# Designing a minibinder against a bacterial phosphoesterase

Target, a bacterial phosphoesterase: MKVGVISDTHGLLRPEALAALAGCERIIHGGDIGSSGILEQLASIAPLHVVRGNNDLDADWAGYLADSLQFDLCGWQVLLVHDIADVPAALDPGVKVVITGHSHKPGIEWRGERLYMNPGSAGRRRFKLPVTLGLLEVSAGSIEPRIVSLLE

Starting binder: GLKEQLREAAEFFLEIRKDASVKIRYGDYTLTVAALWLKNGDVLLFALLEEKGKKIPKDVQVFYVKPEDLIETAISISEMVQ

Backbone model:
């Protein structure tokens, strides 16, 4: 299963992001979405799992979303939360994947058997930070993350 | 069952054609389904799944749906519980 992981769009969904997400069977958005138009475009590609970020709270659609999720993805328990600081200190040992955003800093880190992933920001370029998203190749026996740069 | 309740929710959204939400209780689950009607007449369909006794929701999914597919898509939301 090919899964797109995108975050911190802040109202901008780049053509490069849409191209990188083509063929994804699921999309995960880590929050700070910025507009319902982004929800429209991403949900047109594939079923969209989404949390809100701190900059989404005033939007009309924010009331339909949660701040965090713990869901099943091909047998993997995934915690999705916008800010890594909000990950519970006593995290459920069954959670094998933690996806966060907020920092705009892309990263992949294994802490034991648990994957921590930040796809970075797919939105406007910030000083010295790349513009990125993540991809996951997921099966019952493996999860293979990677970061994709959207601009060169 | 759950599929019948999801069908009824979709039929309600199509009848009123205004932003609305419906809560469906199914065992220990609460499924909140909401329709946000877009300017072009299409729908963003939100599905929030909560489980009794859990602080973190089990899932939120968003679907972009044409009105003619709303019932079928709403019924498919039952897969979030299975």
């Amino acid at each position: 299963m090919k899964v797109g992981v995108i975050s911190d769009t802040h109202g901008l969904l780049r053509p490069e992001a849409l191209a990188a997400l083509a063929g994804c069977e699921r999309i995960i958005h880590g929050g700070d979405i910025g507009s319902s138009g982004i929800l429209e475009q991403l949900a047109s590609i594939a079923p969209l799992h989404v949390v809100r970020g701190n900059n989404d709270l005033d939007a009309d659609w924010a009331g339909y979303l949660a701040d965090s999720l713990q869901f099943d993805l091909c047998g993997w328990q995934v915690l999705l939360v916008h800010d890594i600081a909000d990950v519970p200190a006593a995290l459920d040992p069954g959670v094998k994947v933690v996806i966060t955003g907020h920092s705009h800093k892309p990263g992949i880190e294994w802490r034991g058997e648990r994957l921590y992933m930040n796809p970075g920001s797919a939105g406007r370029r910030r000083f010295k930070l790349p513009v990125t998203l993540g991809l996951l190749e997921v099966s019952a026996g493996s999860i293979e993350p990677r970061i994709v740069s959207l601009l060169e | 069952g759950l599929k019948e309740q999801l069908r009824e929710a979709a039929e309600f959204f199509l009848e009123i054609r205004k932003d609305a939400s419906v809560k469906i209780r199914y065992g220990d689950y609460t499924l909140t389904v909401a329709a946000l009607w877009l300017k072009n007449g299409d729908v963003l369909l939100f599905a929030l799944l909560e489980e009794k006794g859990k602080k973190i929701p089990k899932d939120v999914q968003v679907f972009y749906v044409k009105p003619e597919d709303l019932i079928e898509t709403a019924i498919s939301i039952s897969e979030m519980v299975q």

All structures and binding effects described here come from computation, and none is an experimental measurement.

## 1. Binder position 64

The first variant has lysine in place of the binder's Tyr64, a fourth-strand residue that rests against Glu40, Ala43 and Ser44 on a target helix.

Computed binding is essentially unchanged, and the starting design remains the running best. The lysine forms a salt bridge with Glu40 but gives up Ala43 and Ser44, so the charge pair may simply offset the lost packing.

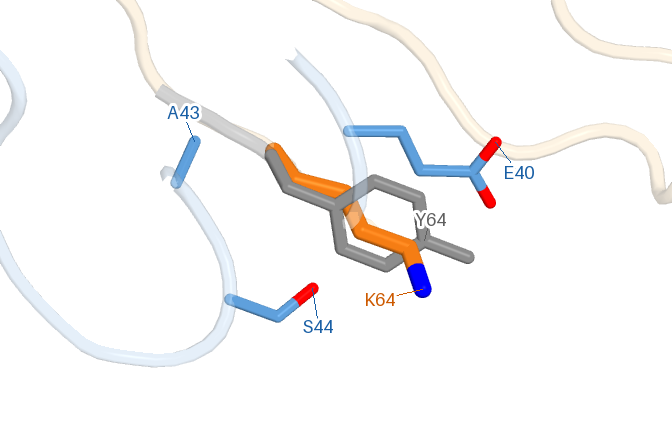
Lysine in place of binder Tyr64 near target Glu40, Ala43 and Ser44, with the old side chain gray, the new one orange and target residues blue. Dashes in these pictures mark polar contacts in a single prediction; a bond that most other predictions lack is treated as absent in the text.

## 2. Binder positions 36 and 59

Serine goes in place of the binder's Leu36, which only grazes target Trp61 from the second strand. Glutamate goes in place of its Asp59, a fourth-strand residue that hydrogen-bonds to target His49 and lies against Phe71.

The result is a large predicted loss. The serine finds no stable partner, and the glutamate touches His49 and Phe71 without the hydrogen bond. Binder Phe46 also loses target Leu39. The longer acid may misplace its carboxylate, although either mutation could be responsible.

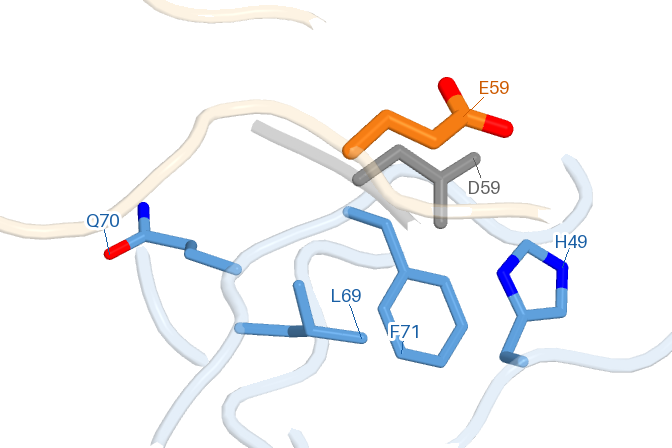
Glutamate in place of binder Asp59, with target His49, Leu69, Gln70 and Phe71.

## 3. Binder positions 44 and 59

This variant puts methionine in place of the binder's Leu44, which meets target Leu39 and Glu40 from the third strand, and leucine in place of Asp59, the binder's partner for target His49.

It comes out behind in the prediction. Methionine keeps both helix contacts, whereas the new leucine merely brushes target His49, Leu69 and Gln70. Its inability to hydrogen-bond is a plausible cause, but the methionine may contribute.

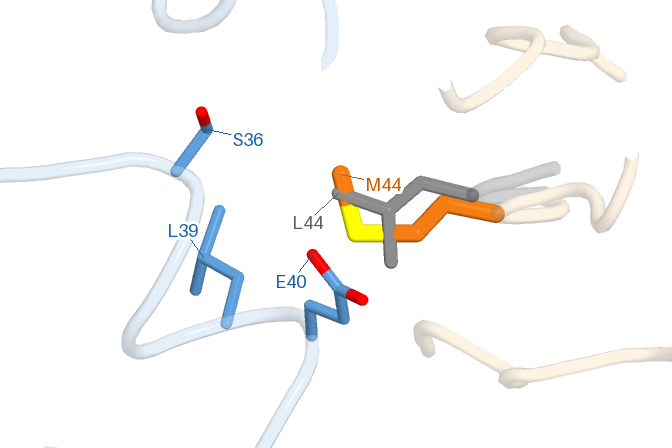
Methionine in place of binder Leu44, with target Ser36, Leu39 and Glu40.

## 4. Binder position 60

Asparagine is introduced in place of the binder's Val60, a fourth-strand residue in contact with target Leu69.

Computed binding goes up, and this variant becomes the running best. Asn60 keeps Leu69, adds target Leu65 and hydrogen-bonds to the backbone of target Tyr64 and Ala66. Its own backbone now pairs with target Val50. The short amide probably anchors the strand by satisfying backbone groups, which valine's hydrocarbon side chain cannot do.

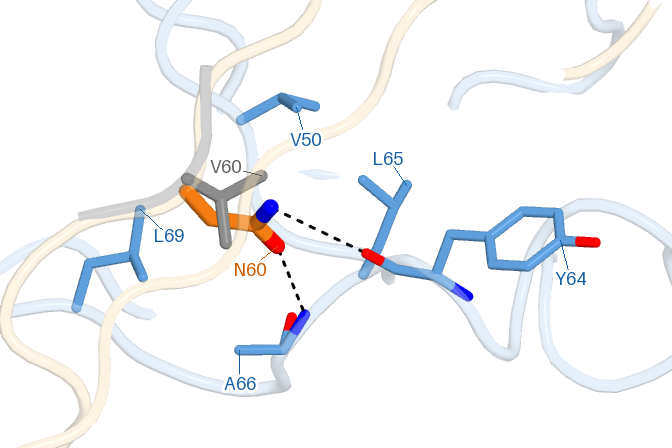
Asparagine in place of binder Val60, with target Val50, Tyr64, Leu65, Ala66 and Leu69.

## 5. Binder positions 56 and 60

Leucine stands in place of the binder's Ile56, a loop residue touching target Ser68, Leu69, Gln70 and Leu79. Serine stands in place of the newly installed Asn60, which links to the target backbone at Val50, Tyr64 and Ala66.

The prediction is about level, so the running best is retained. Leucine holds only Leu69 and Gln70, while binder Pro57 gains contact with Leu69. Serine preserves the backbone pairing with Val50 and adds a hydrogen bond to that residue's backbone. Another small polar residue thus seems able to serve at position 60.

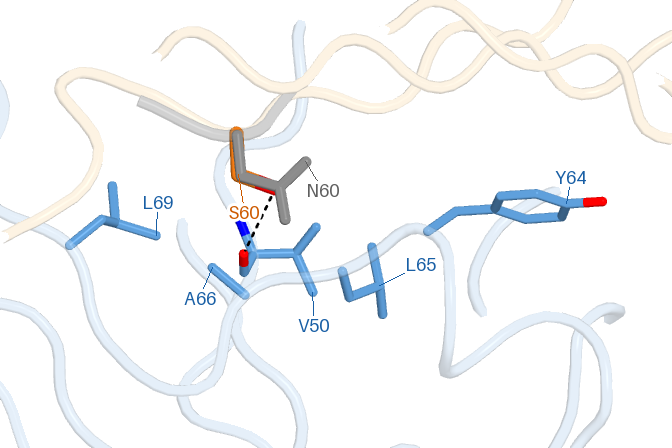
Serine in place of binder Asn60, with target Val50, Tyr64, Leu65, Ala66 and Leu69.

## 6. Binder positions 58 and 61

The binder's fourth strand receives aspartate in place of Lys58, which skims target Gln70 and Phe71, and glycine in place of Gln61, which lies against target His49.

The pair is computed to be strongly unfavorable. Aspartate remains as peripheral as lysine was, but glycine loses His49. Binder Asn60, between the mutations, loses its links to target Val50, Tyr64 and Leu65. Flexible glycine may loosen the strand, though the charge reversal at 58 could also matter.

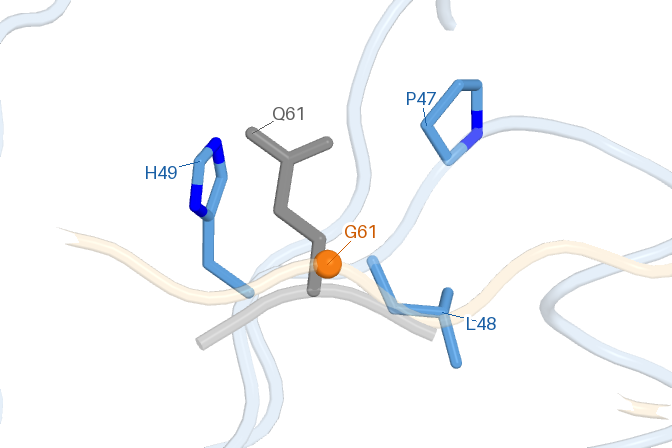
Glycine in place of binder Gln61, with target Pro47, Leu48 and His49.

## 7. Binder position 56

Here asparagine is used in place of the binder's Ile56, the loop residue that covers target Ser68, Leu69, Gln70 and Leu79.

Computed binding goes down. Asparagine offers a hydrogen bond to Ser68 but none of the former packing. A patch containing leucines probably needs nonpolar cover more than it needs a polar partner.

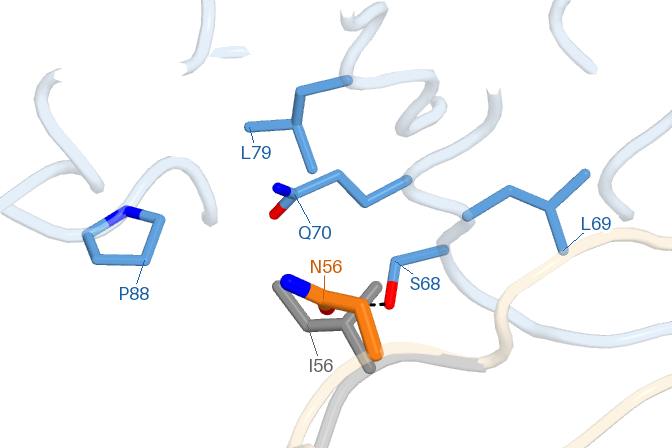
Asparagine in place of binder Ile56, with target Ser68, Leu69, Gln70, Leu79 and Pro88.

## 8. Binder position 64

Lysine in place of binder Tyr64 returns, now alongside Asn60. In this background the tyrosine touches target Glu40 and Ala43.

The prediction shows no appreciable change, and tyrosine stays. Lysine keeps both contacts and forms a salt bridge with Glu40. That bridge may be worth little because water competes well for charges at a protein surface.

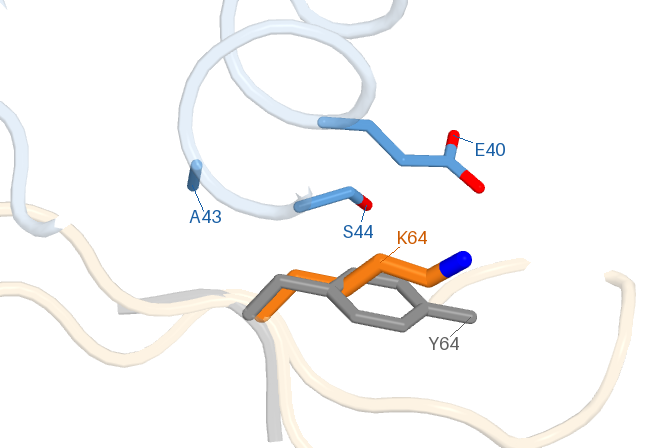
Lysine in place of binder Tyr64, with target Glu40, Ala43 and Ser44.

## 9. Binder position 44

The next variant carries phenylalanine in place of the binder's Leu44, which sits against target Leu39 and Glu40.

This mutation brings a predicted loss. The ring reaches target Ser36 as well, and binder Leu36 settles against target Trp61. However, binder Leu38 loses target Glu40, binder Phe46 loses target Leu39, and binder Asn60 loses its bond to target Tyr64. The bulkier side chain appears to gain its contact at the expense of other residues.

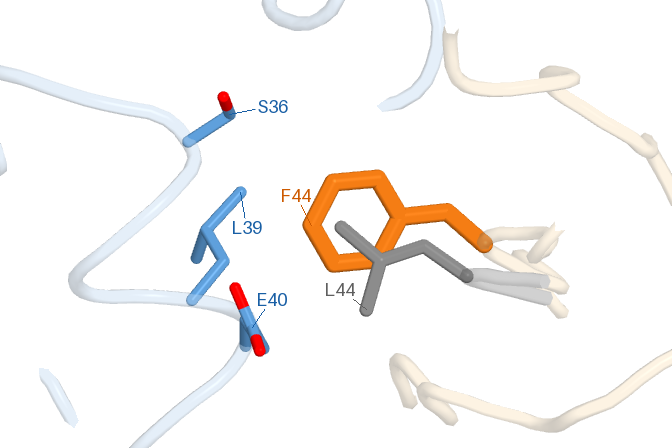
Phenylalanine in place of binder Leu44, with target Ser36, Leu39 and Glu40.

## 10. Binder positions 36 and 56

Tyrosine is installed in place of both Leu36 and Ile56 of the binder. The leucine hardly reaches target Trp61, while the isoleucine covers target Ser68, Leu69, Gln70 and Leu79.

The variant comes out ahead in the prediction and becomes the running best. Tyr36 lies against target Ser36, Asp60, Trp61 and Tyr64 and hydrogen-bonds to Asp60, while Tyr56 retains the isoleucine's partners. A ring with a hydroxyl suits the mixed aromatic and acidic surface facing position 36. The new contacts suggest that this position matters more, but neither tyrosine is tested alone.

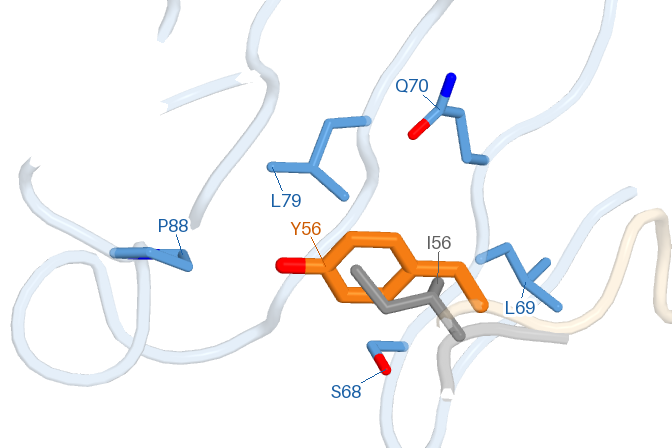
Tyrosine in place of binder Ile56, with target Ser68, Leu69, Gln70, Leu79 and Pro88.

## 11. Binder positions 36 and 46

Lysine goes in place of the binder's Tyr36, with its broad contact around target Asp60 and Trp61. Isoleucine goes in place of its Phe46, a third-strand residue touching target Leu39, Tyr64 and Leu65.

The combination is computed to be unfavorable. Lysine has only marginal contact with Asp60 and Trp61, and isoleucine keeps just target Tyr64. Binder Ser21 and Thr32 pick up contacts with that tyrosine, but these apparently cannot replace the lost aromatic packing.

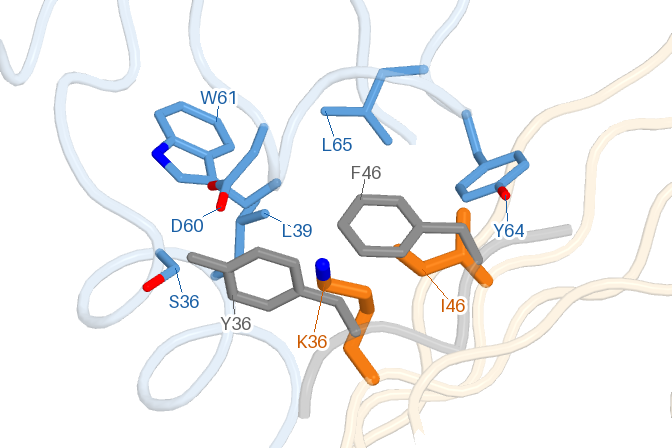
Lysine and isoleucine in place of binder Tyr36 and Phe46, with target Ser36, Leu39, Asp60, Trp61, Tyr64 and Leu65.

## 12. Binder positions 60 and 64

This variant has glutamine in place of the binder's Asn60, which pairs with target Val50, bonds to Ala66 and touches Leu65 and Leu69. It also has lysine in place of binder Tyr64, which meets target Glu40 and Ala43.

Computed binding falls. Glutamine hydrogen-bonds to the backbone of Val50 and Ala66, but the direct backbone-to-backbone pairing disappears. Lysine touches only Glu40, without a salt bridge. Since lysine alone is neutral in earlier backgrounds, the longer amide is the likelier cause.

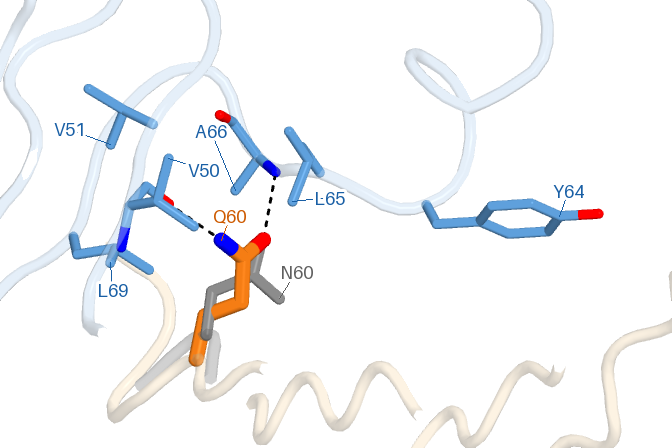
Glutamine in place of binder Asn60, with target Val50, Val51, Tyr64, Leu65, Ala66 and Leu69.

## 13. Binder position 46

The sole mutation is methionine in place of the binder's Phe46, whose ring contacts target Leu39, Tyr64 and Leu65.

A large predicted loss follows. Like isoleucine before it, methionine retains target Tyr64 and loses both leucines. Hydrophobicity alone seems insufficient here, and a broad, rigid ring is probably needed to span the patch.

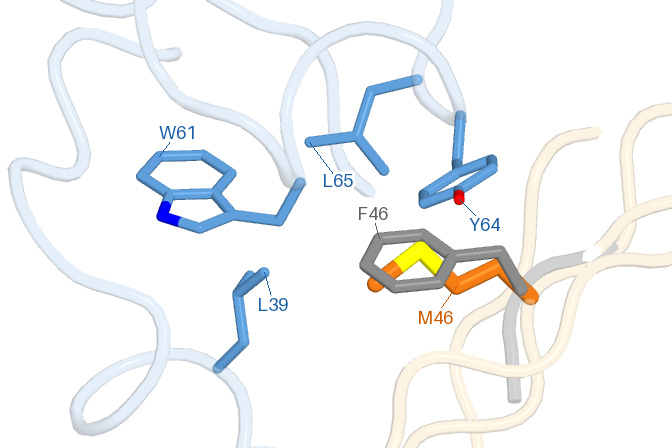
Methionine in place of binder Phe46, with target Leu39, Trp61, Tyr64 and Leu65.

## 14. Binder positions 59 and 64

Leucine appears in place of the binder's Asp59, which hydrogen-bonds to target His49, together with arginine in place of binder Tyr64, which touches target Glu40 and Ala43.

The variant comes out far behind in the prediction. Arginine makes a salt bridge with Glu40 and a hydrogen bond to target Ser44, while leucine only grazes target Leu69. Every variant that replaces Asp59 loses the His49 bond and fares worse, which implicates that bond, although each carries a second mutation.

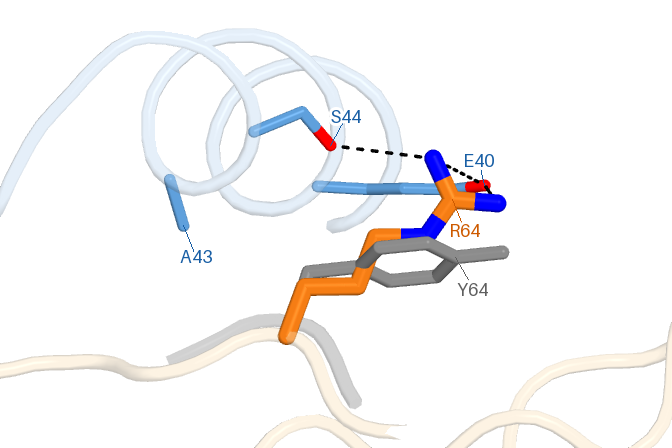
Arginine in place of binder Tyr64, with target Glu40, Ala43 and Ser44.

## 15. Binder positions 36 and 44

Tryptophan is put in place of the binder's Tyr36, which bonds to target Asp60 and touches target Ser36, Trp61 and Tyr64. Methionine is put in place of binder Leu44, now against target Ser36, Leu39 and Glu40.

Computed binding drops sharply. Tryptophan still meets Asp60, Trp61 and Tyr64 but makes no hydrogen bond, and neither new residue reaches Ser36. The tyrosine hydroxyl may therefore matter, though flexible methionine may also fit less well than leucine.

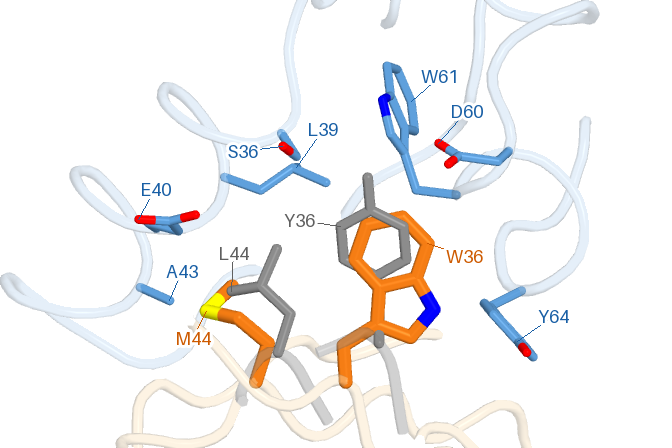
Tryptophan and methionine in place of binder Tyr36 and Leu44, with target Ser36, Leu39, Glu40, Asp60, Trp61 and Tyr64.

## 16. Binder position 60

Valine in place of the binder's Asn60 restores the starting residue. The asparagine bonds to the target backbone at Val50 and Ala66 and touches Leu65 and Leu69.

The reversion is computed to be unfavorable. Valine keeps both leucine contacts but neither hydrogen bond, supporting the inference that asparagine's advantage lies in backbone bonding.

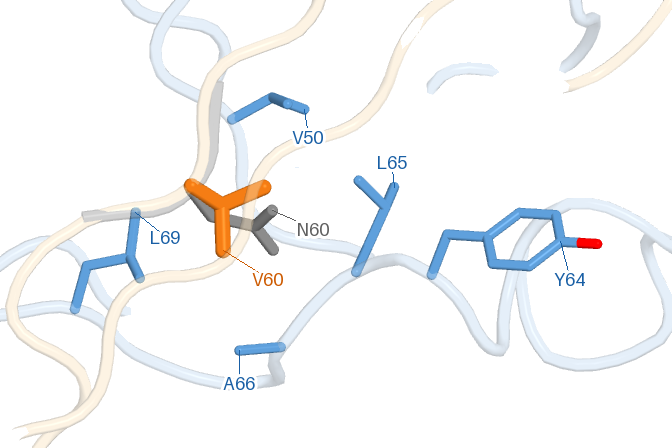
Valine in place of binder Asn60, with target Val50, Tyr64, Leu65, Ala66 and Leu69.

## 17. Binder positions 20 and 38

Isoleucine goes in place of the binder's Ala20, a first-strand residue at the fringe of target Tyr64. Valine goes in place of its Leu38, which touches target Glu40 from the second strand.

The outcome is a predicted gain, making this variant the running best. Both positions keep their previous contacts, while binder Val62 gains target Val50 and binder Tyr36 loses target Ser36. These shifts do not clearly explain the gain. Beta-branched side chains favor strands and may steady the binder's sheet, but the mutations cannot be credited separately.

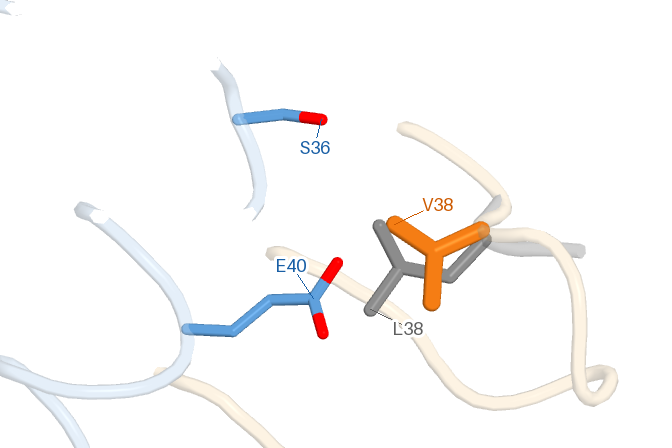
Valine in place of binder Leu38, with target Ser36 and Glu40.

## What the target asks of a binder

The best design overall is the variant from trial 17, which carries Ile20, Tyr36, Val38, Tyr56 and Asn60. It comes out far ahead of the starting binder in the prediction, with a confidently modelled interface.

Final binder: GLKEQLREAAEFFLEIRKDISVKIRYGDYTLTVAAYWVKNGDVLLFALLEEKGKKYPKDNQVFYVKPEDLIETAISISEMVQ

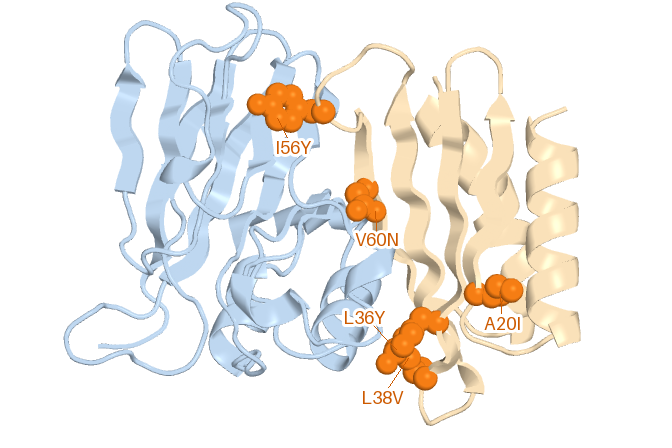
The final complex, with the target pale blue, the binder pale orange and side chains that differ from the start as orange spheres.

The predictions favor a binder that pairs its backbone with the target's, through binder Pro57, Asn60 and Val62 with target Gln70, Val50 and Leu48, respectively. Binder position 60 suits a short polar side chain: asparagine is supported directly, and serine appears tolerated. Keeping binder Asp59 and Gln61 against target His49 also looks favorable, although that evidence comes from paired mutations.

Beside this strand, the predictions favor phenylalanine at binder position 46, against target Leu39, Trp61, Tyr64 and Leu65, and tyrosine at 36, where it can bond to target Asp60. Binder position 56 suits a large, mostly nonpolar side chain over target Leu69 and Leu79, and position 44 does best with leucine. Isoleucine at 20 and valine at 38 are favored as a pair, for uncertain reasons.

The predictions argue against losing the ring at binder position 46, adding one at 44, placing a small polar residue at 56 or using valine at 60. Glutamine at 60 and glycine at 61 are also suspect. A salt bridge from binder position 64 to target Glu40 brings no predicted advantage over tyrosine.